Engineer: The target is dihydroneopterin aldolase from Azospirillum. Its site is a loop with neighbouring strands and helices.

Target sequence: MLDAILSAQCARGLTAAPGPSAIPAGLYELFLENVVLPCRIGVFDYERDAPQRVRIDLLLQVRQDGAQFSDDIGDVLSYDDLLSGLKRILMDEHTNLVEMLAEKIARMCLAHEQVQSARVSVAKLDIYDGVAVPGIRLERTRDQMPGQSPPASRRPLAMADRRI

Starting minibinder: MSEDEEREAARRRFSELWDLHVELRRDPGSSREEKLAVARAMFRAASYLPERRRLALALYIVNVLPPDDARRAADAYVEANERARRRARRRR

Predicted structure:
Amino acid sequence: MLDAILSAQCARGLTAAPGPSAIPAGLYELFLENVVLPCRIGVFDYERDAPQRVRIDLLLQVRQDGAQFSDDIGDVLSYDDLLSGLKRILMDEHTNLVEMLAEKIARMCLAHEQVQSARVSVAKLDIYDGVAVPGIRLERTRDQMPGQSPPASRRPLAMADRRI
Amino acid sequence: MSEDEEREAARRRFSELWDLHVELRRDPGSSREEKLAVARAMFRAASYLPERRRLALALYIVNVLPPDDARRAADAYVEANERARRRARRRR
Repeated sequence: MLDAILSAQCARGLTAAPGPSAIPAGLYELFLENVVLPCRIGVFDYERDAPQRVRIDLLLQVRQDGAQFSDDIGDVLSYDDLLSGLKRILMDEHTNLVEMLAEKIARMCLAHEQVQSARVSVAKLDIYDGVAVPGIRLERTRDQMPGQSPPASRRPLAMADRRI
Repeated sequence: MSEDEEREAARRRFSELWDLHVELRRDPGSSREEKLAVARAMFRAASYLPERRRLALALYIVNVLPPDDARRAADAYVEANERARRRARRRR
């Protein structure tokens, strides 16, 4: 009963299908969209009292091994592994800032050797009573990006300062 | 006694239960029955929360307890929702 209730209510968080994208040769895109998980996150007391719903969308560029896919499950990146990683990060670890949550998620995605880039969106669903959905989106790539490093003094306070 | 005082007392109870829940999750020696009892207590203490936050709590419990134990906690979730609805009707 609880499982059925939660499944029906969580479906309300669906988003539109991904738009068209240019996929570089030798890669394919793998996505998980509308992942809704509970997370105790935020810095205000009223945010931190209990879990809130967080929506995560992942878009990964993944190396395709071989000229074509085989019908062999062992050769593809597992959606279940990605989902298990998300659950661990959101429910077993402690994180205060949604920026850091997004960084942890991107790091988890890139820990899979075939993943060349990870675009991560994290949105808090329960803050504004349906009026607005705040969140962060970032993209991280494996060490193949030309020479781009953030300044050493970049502050992690951007999302905390924008919270309401 | 005022609704503000009642709400604040419920908030304190929930916060204490949450801390205990985290402690039990990190303790390999804790029993499933202890974890279930605290989850049920958290649902009962959560009637002061808005519906969306009670739902987020329920989603959390489903993910952190064994499925049979999460099902056994469902009556406390339903009870908390009924209490919250009764409180909302009194305010009208």

Analyst: The structures and binding changes are all computed, not measured. Every mutation is in the binder.

Engineer: What does L59M do?

Analyst: Computed binding goes up. This helix 3 position keeps target V36 and P38 and trades C10 and L37 for target R53. Flexible methionine may fit the strand surface better. This becomes the running best.

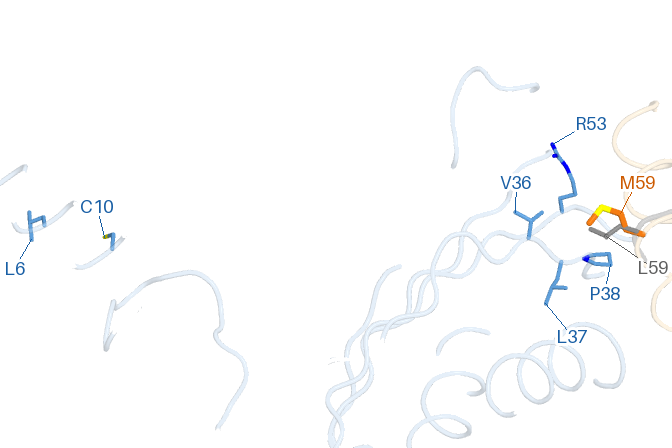
L59M, old side chain gray and new orange, with target V36, L37, P38 and R53 in blue. Dashes in these pictures mark polar contacts in a single prediction; only those that persist from model to model count as bonds in the text.

Engineer: And F14L+L49S+M59E on top of that?

Analyst: Predicted binding goes down sharply, with no reliable pose. Binder F14 and L49 previously touch target D49. Putting charge against target V36 and P38 may be costly, but no mutation is isolated.

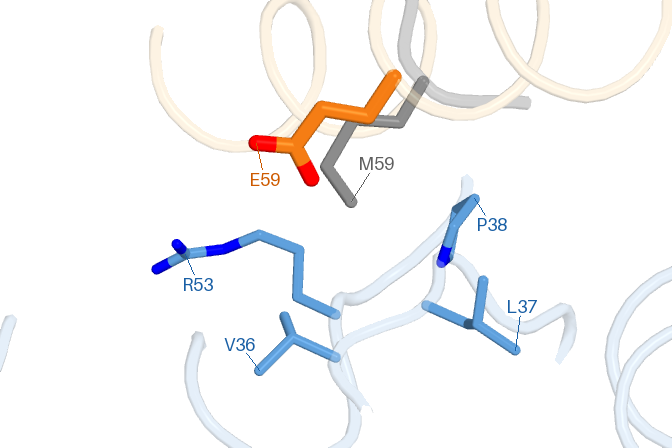
M59E beside target V36, L37, P38 and R53.

Engineer: R11E+R25N+L57I?

Analyst: Computed binding goes far down, and the placement is uncertain. The original helix 1 arginines pair with target D49 and D92, salt bridges that neither replacement can make.

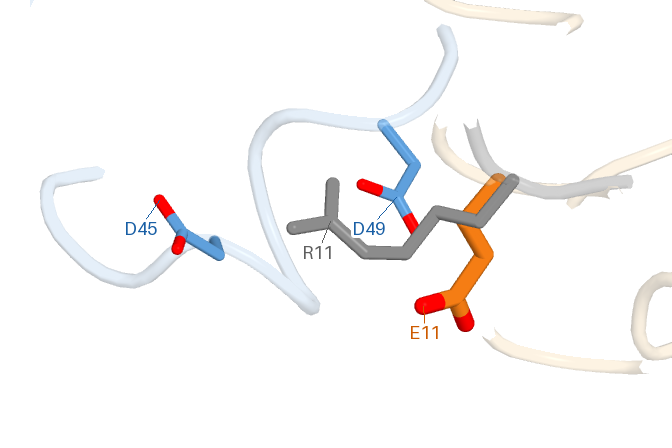
R11E overlaid on the earlier pose, near target D45 and D49.

Engineer: How about R25Q+Y48A+A56P?

Analyst: Modelled binding drops steeply, leaving no trustworthy pose. The side chains bonding to target D92 and D49 are replaced, and proline may distort helix 3 where it meets target P51 and Q52.

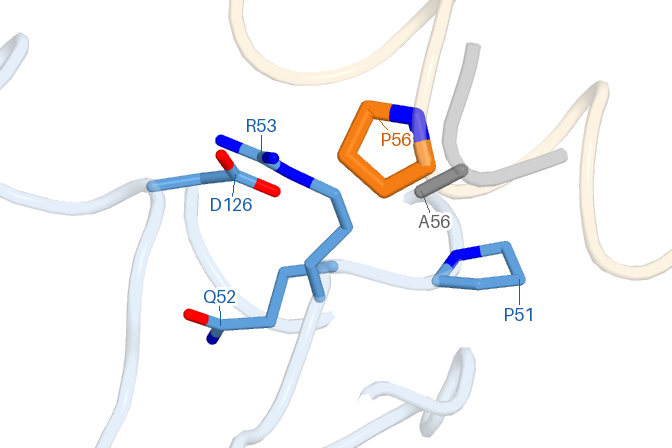
A56P overlaid on the earlier pose, near target P51 and Q52.

Engineer: L49F+R52Y+A56L?

Analyst: Computed binding goes down heavily, without a dependable pose. Tyrosine cannot keep binder R52's salt bridge to target D129, and the other two replacements may crowd target D49 and P51.

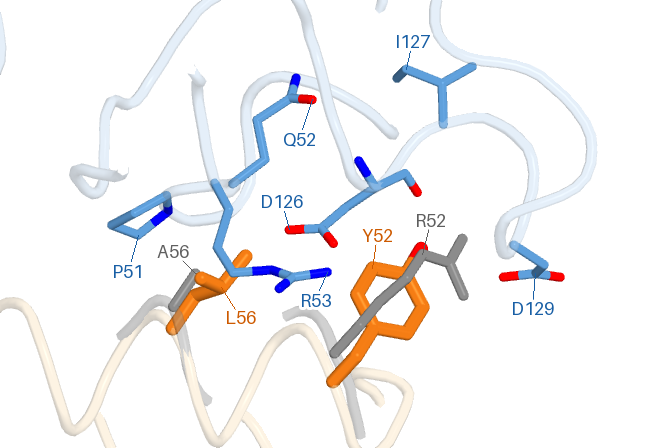
R52Y+A56L overlaid on the earlier pose, near target P51, Q52, D126 and D129.

Engineer: What about F14Y+S15R+R52A?

Analyst: Predicted binding goes up. On helix 1, Y14 adds a hydrogen bond to target D49's backbone, and R15 pairs with D49's charge where serine has no steady contact. Binder A52 still touches target D126 but gives up arginine's hydrogen bond and salt bridge. The pose also shifts, so credit is unclear. All three carry forward.

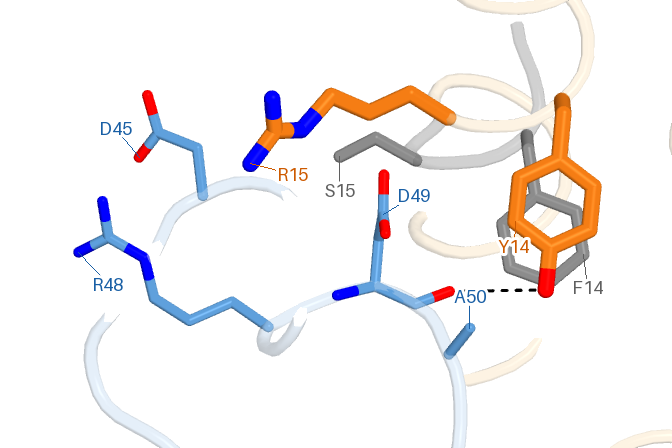
F14Y+S15R beside target D45, R48, D49 and A50.

Engineer: Y14S+N63E+D75E?

Analyst: Computed binding goes up, making this the running best. On helix 3, E63 turns a hydrogen bond with target K87 into a salt bridge, a plausible contributor. Binder S14 loses tyrosine's hydrogen bond, and E75 has no steady contact. Binder R11 takes over R15's bridge to target D49 and bonds to target Y46's backbone.

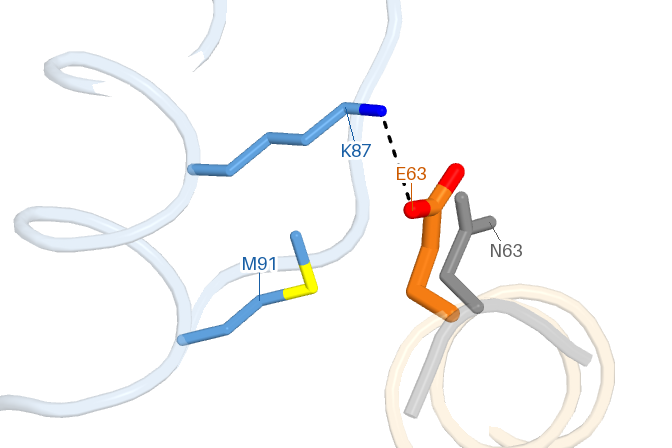
N63E near target K87 and M91, with the old binder overlaid on the new pose.

Engineer: R11L+M59Y+Y60M?

Analyst: Modelled binding goes well down. L11 loses arginine's bonds to target Y46 and D49, Y59 loses target L37, and M60 loses target P51. Both polar anchoring and packing seem to suffer.

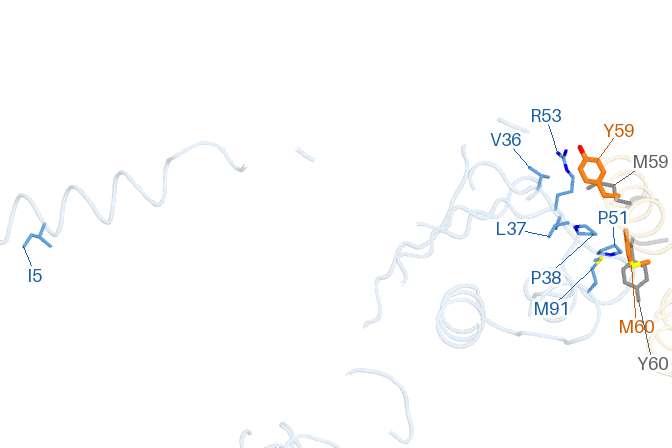
M59Y+Y60M beside target V36, L37, P38, P51 and M91.

Engineer: What happens with R26Q+A52E+L57F?

Analyst: Computed binding falls a long way. Q26 keeps the backbone bond to target D92, and F57 adds target A50. But E52 brings negative charge near target D129, which may repel it.

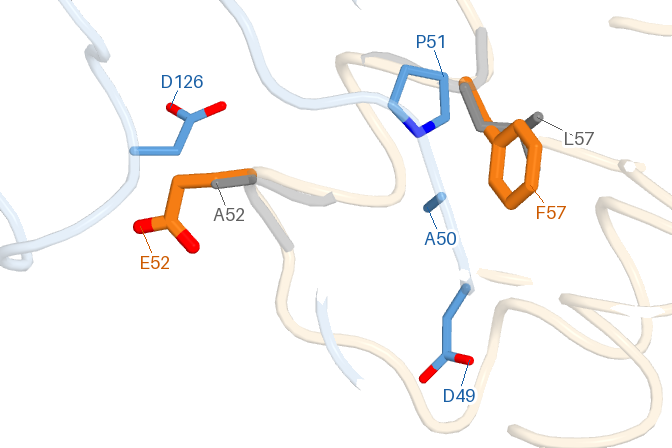
A52E+L57F beside target A50, P51 and D126.

Engineer: R15H+L55Q+A58M?

Analyst: Predicted binding goes down sharply. Binder R15 lies along target D45, R48 and D49, while the shorter histidine reaches only R48. Binder positions 55 and 58 make little or no contact either way, so contacts cannot explain their share.

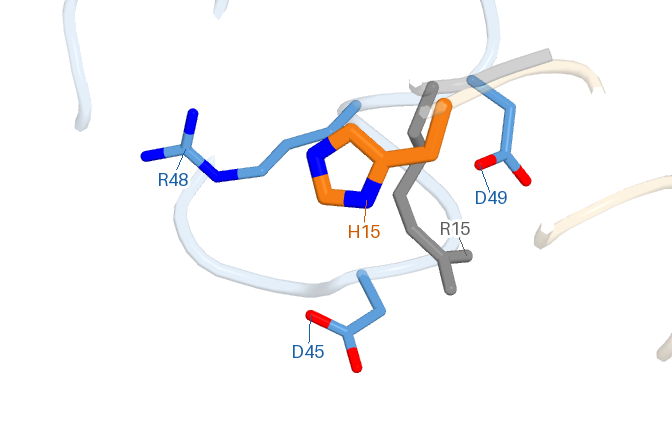
R15H beside target D45, R48 and D49.

Engineer: And S14A+Y60A+E63D?

Analyst: There is a large drop in computed binding. A60 loses target P51 and M91, and A14 only grazes target D49. D63 keeps the bridge to target K87 but loses M91, suggesting that charge pairing cannot replace the lost packing.

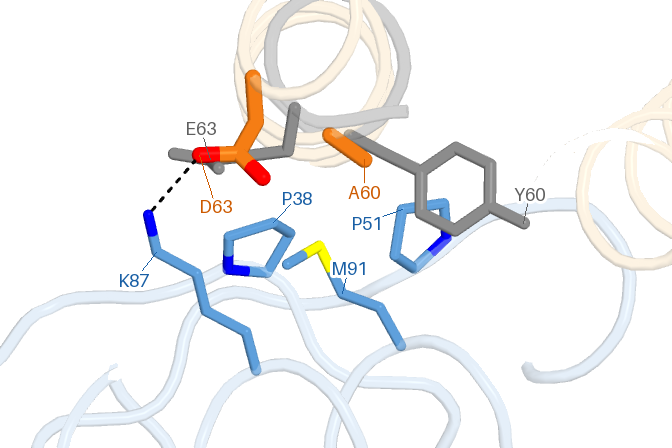
Y60A+E63D beside target P38, P51, K87 and M91.

Engineer: R11E by itself?

Analyst: Computed binding goes far down. The hydrogen bond to target Y46 and the bridge to D49 disappear, and binder W18 loses packing nearby. This isolates position 11: glutamate probably suits this acidic patch poorly.

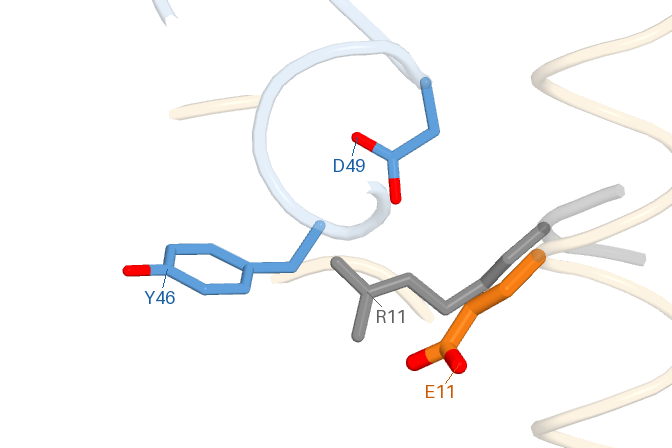
R11E beside target Y46 and D49.

Engineer: S14N+R53F+A56Y?

Analyst: Modelled binding goes down steeply, and no convincing pose emerges. Binder R53 hydrogen-bonds to the target backbone at Y46, E47, A50 and P51, which a phenylalanine side chain cannot do. Y56 may also crowd target P51.

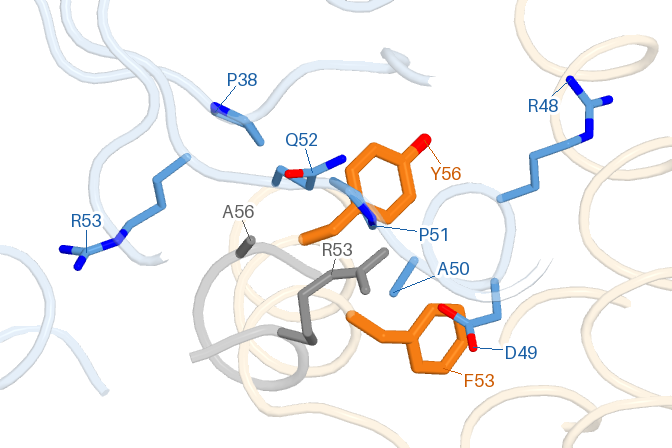
R53F+A56Y overlaid on the earlier pose, near target D49, A50, P51 and Q52.

Engineer: R53H alone?

Analyst: Predicted binding falls greatly. Histidine merely rests against target A50, losing those backbone bonds and a salt bridge to target D49. Arginine's reach and multiple hydrogen-bond donors probably let it hold this loop.

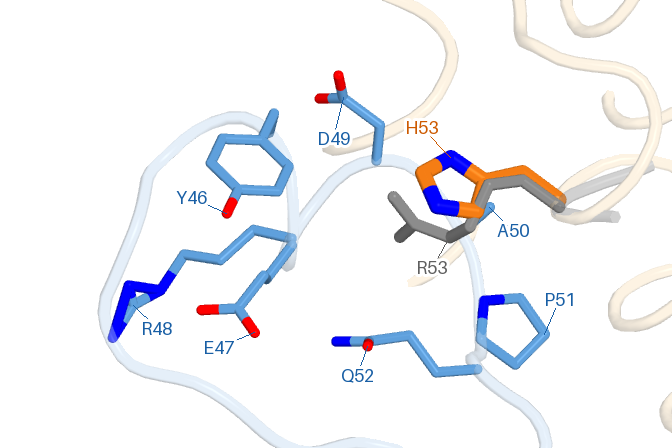
R53H beside target Y46 through Q52.

Engineer: A56L alone?

Analyst: Computed binding goes down. Leucine keeps target P51 but trades Q52 for target R53. Binder R25 and Y60 gain bonds to target M91, while binder R11 loses target Y46. The extra bulk may nudge the binder out of position.

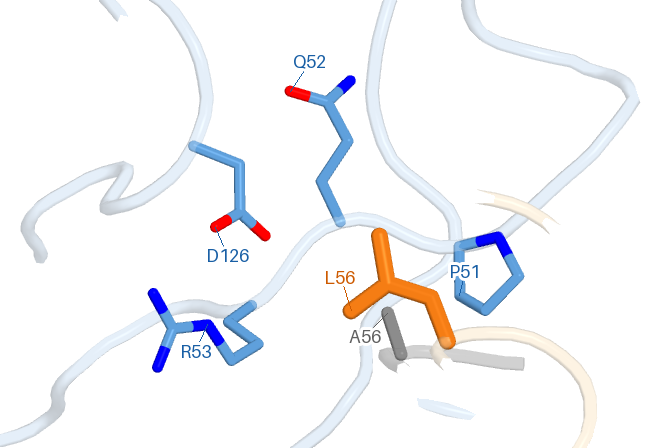
A56L beside target P51, Q52 and R53.

Engineer: R15D+E63M+E79R?

Analyst: Modelled binding goes down a lot. D15 exchanges arginine's contacts for a bridge to target R40. M63 gains target L37 and P38 but loses the K87 bridge, while R79 has no steady contact. The gains apparently fail to cover the losses.

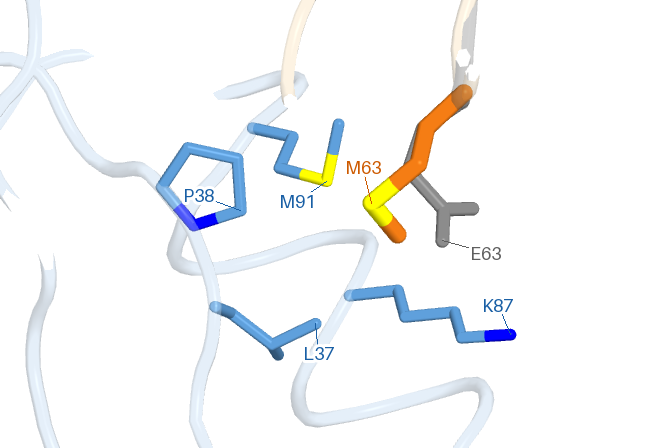
E63M beside target L37, P38, K87 and M91.

Engineer: What about S14F+E63F+Y77F?

Analyst: Computed binding drops sharply. F14 adds target A50, and position 77 still lacks a steady contact. Like methionine, F63 swaps the bridge to target K87 for wider packing, hinting that charge matters here, though neither mutant isolates it.

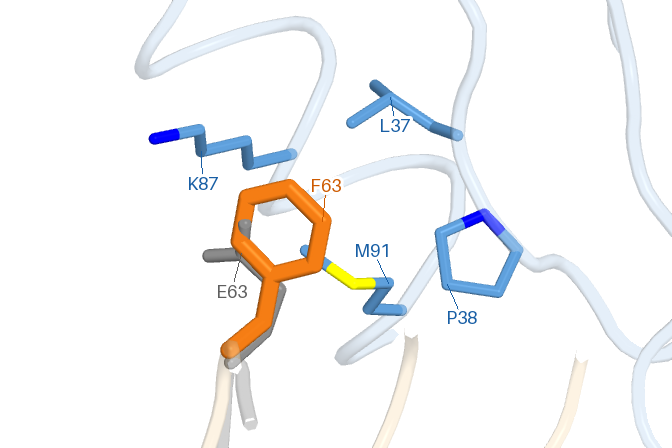
E63F beside target L37, P38, K87 and M91.

Engineer: R15F+L49I+M59S?

Analyst: Predicted binding goes far down, with no reliable placement. F15 removes positive charge beside target D45 and D49, and S59 is probably too small and polar to cover target V36 through P38.

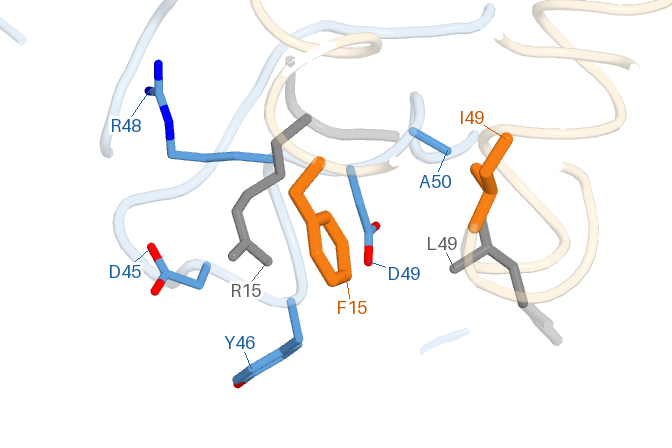
R15F+L49I overlaid on the earlier pose, near target D45, R48 and D49.

Engineer: Which design is best overall?

Analyst: The one carrying F14S+S15R+R52A+L59M+N63E+D75E. Its computed binding is far above the start's, and its interface is confidently predicted.

Final sequence: MSEDEEREAARRRSRELWDLHVELRRDPGSSREEKLAVARAMFRAASYLPEARRLALAMYIVEVLPPDDARRAAEAYVEANERARRRARRRR

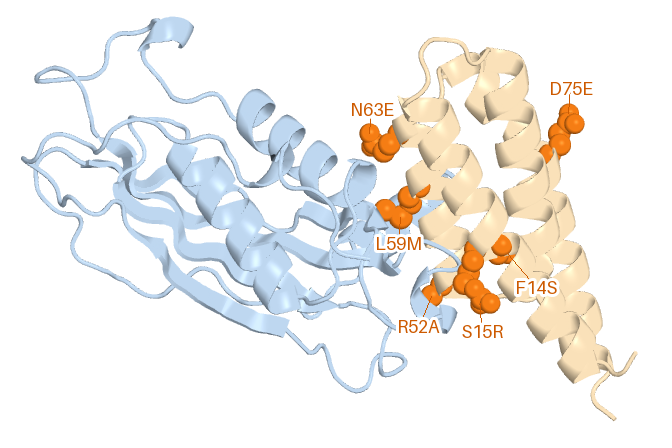
The final complex, target pale blue and binder pale orange, with side chains that differ from the start as orange spheres.

Engineer: What does this target want from a binder?

Analyst: The predictions favor arginines at binder positions 11 and 53, holding target D49 and the surrounding backbone, and a small residue at binder position 56 against target P51. Single mutations support those choices.

The rest comes from contacts and mostly combined mutations. On helix 1, the predictions favor R15 and W18 along the target loop, and R25 opposite target D92. On helix 3, they favor methionine at 59 over target V36 through P38, tyrosine at 60 spanning target P38, P51 and M91, and glutamate at 63 facing target K87.

They disfavor acidic side chains near target D49 or D129, added bulk at binder position 56, shorter replacements for the anchoring arginines, and trading the salt bridge to target K87 for hydrophobic contact.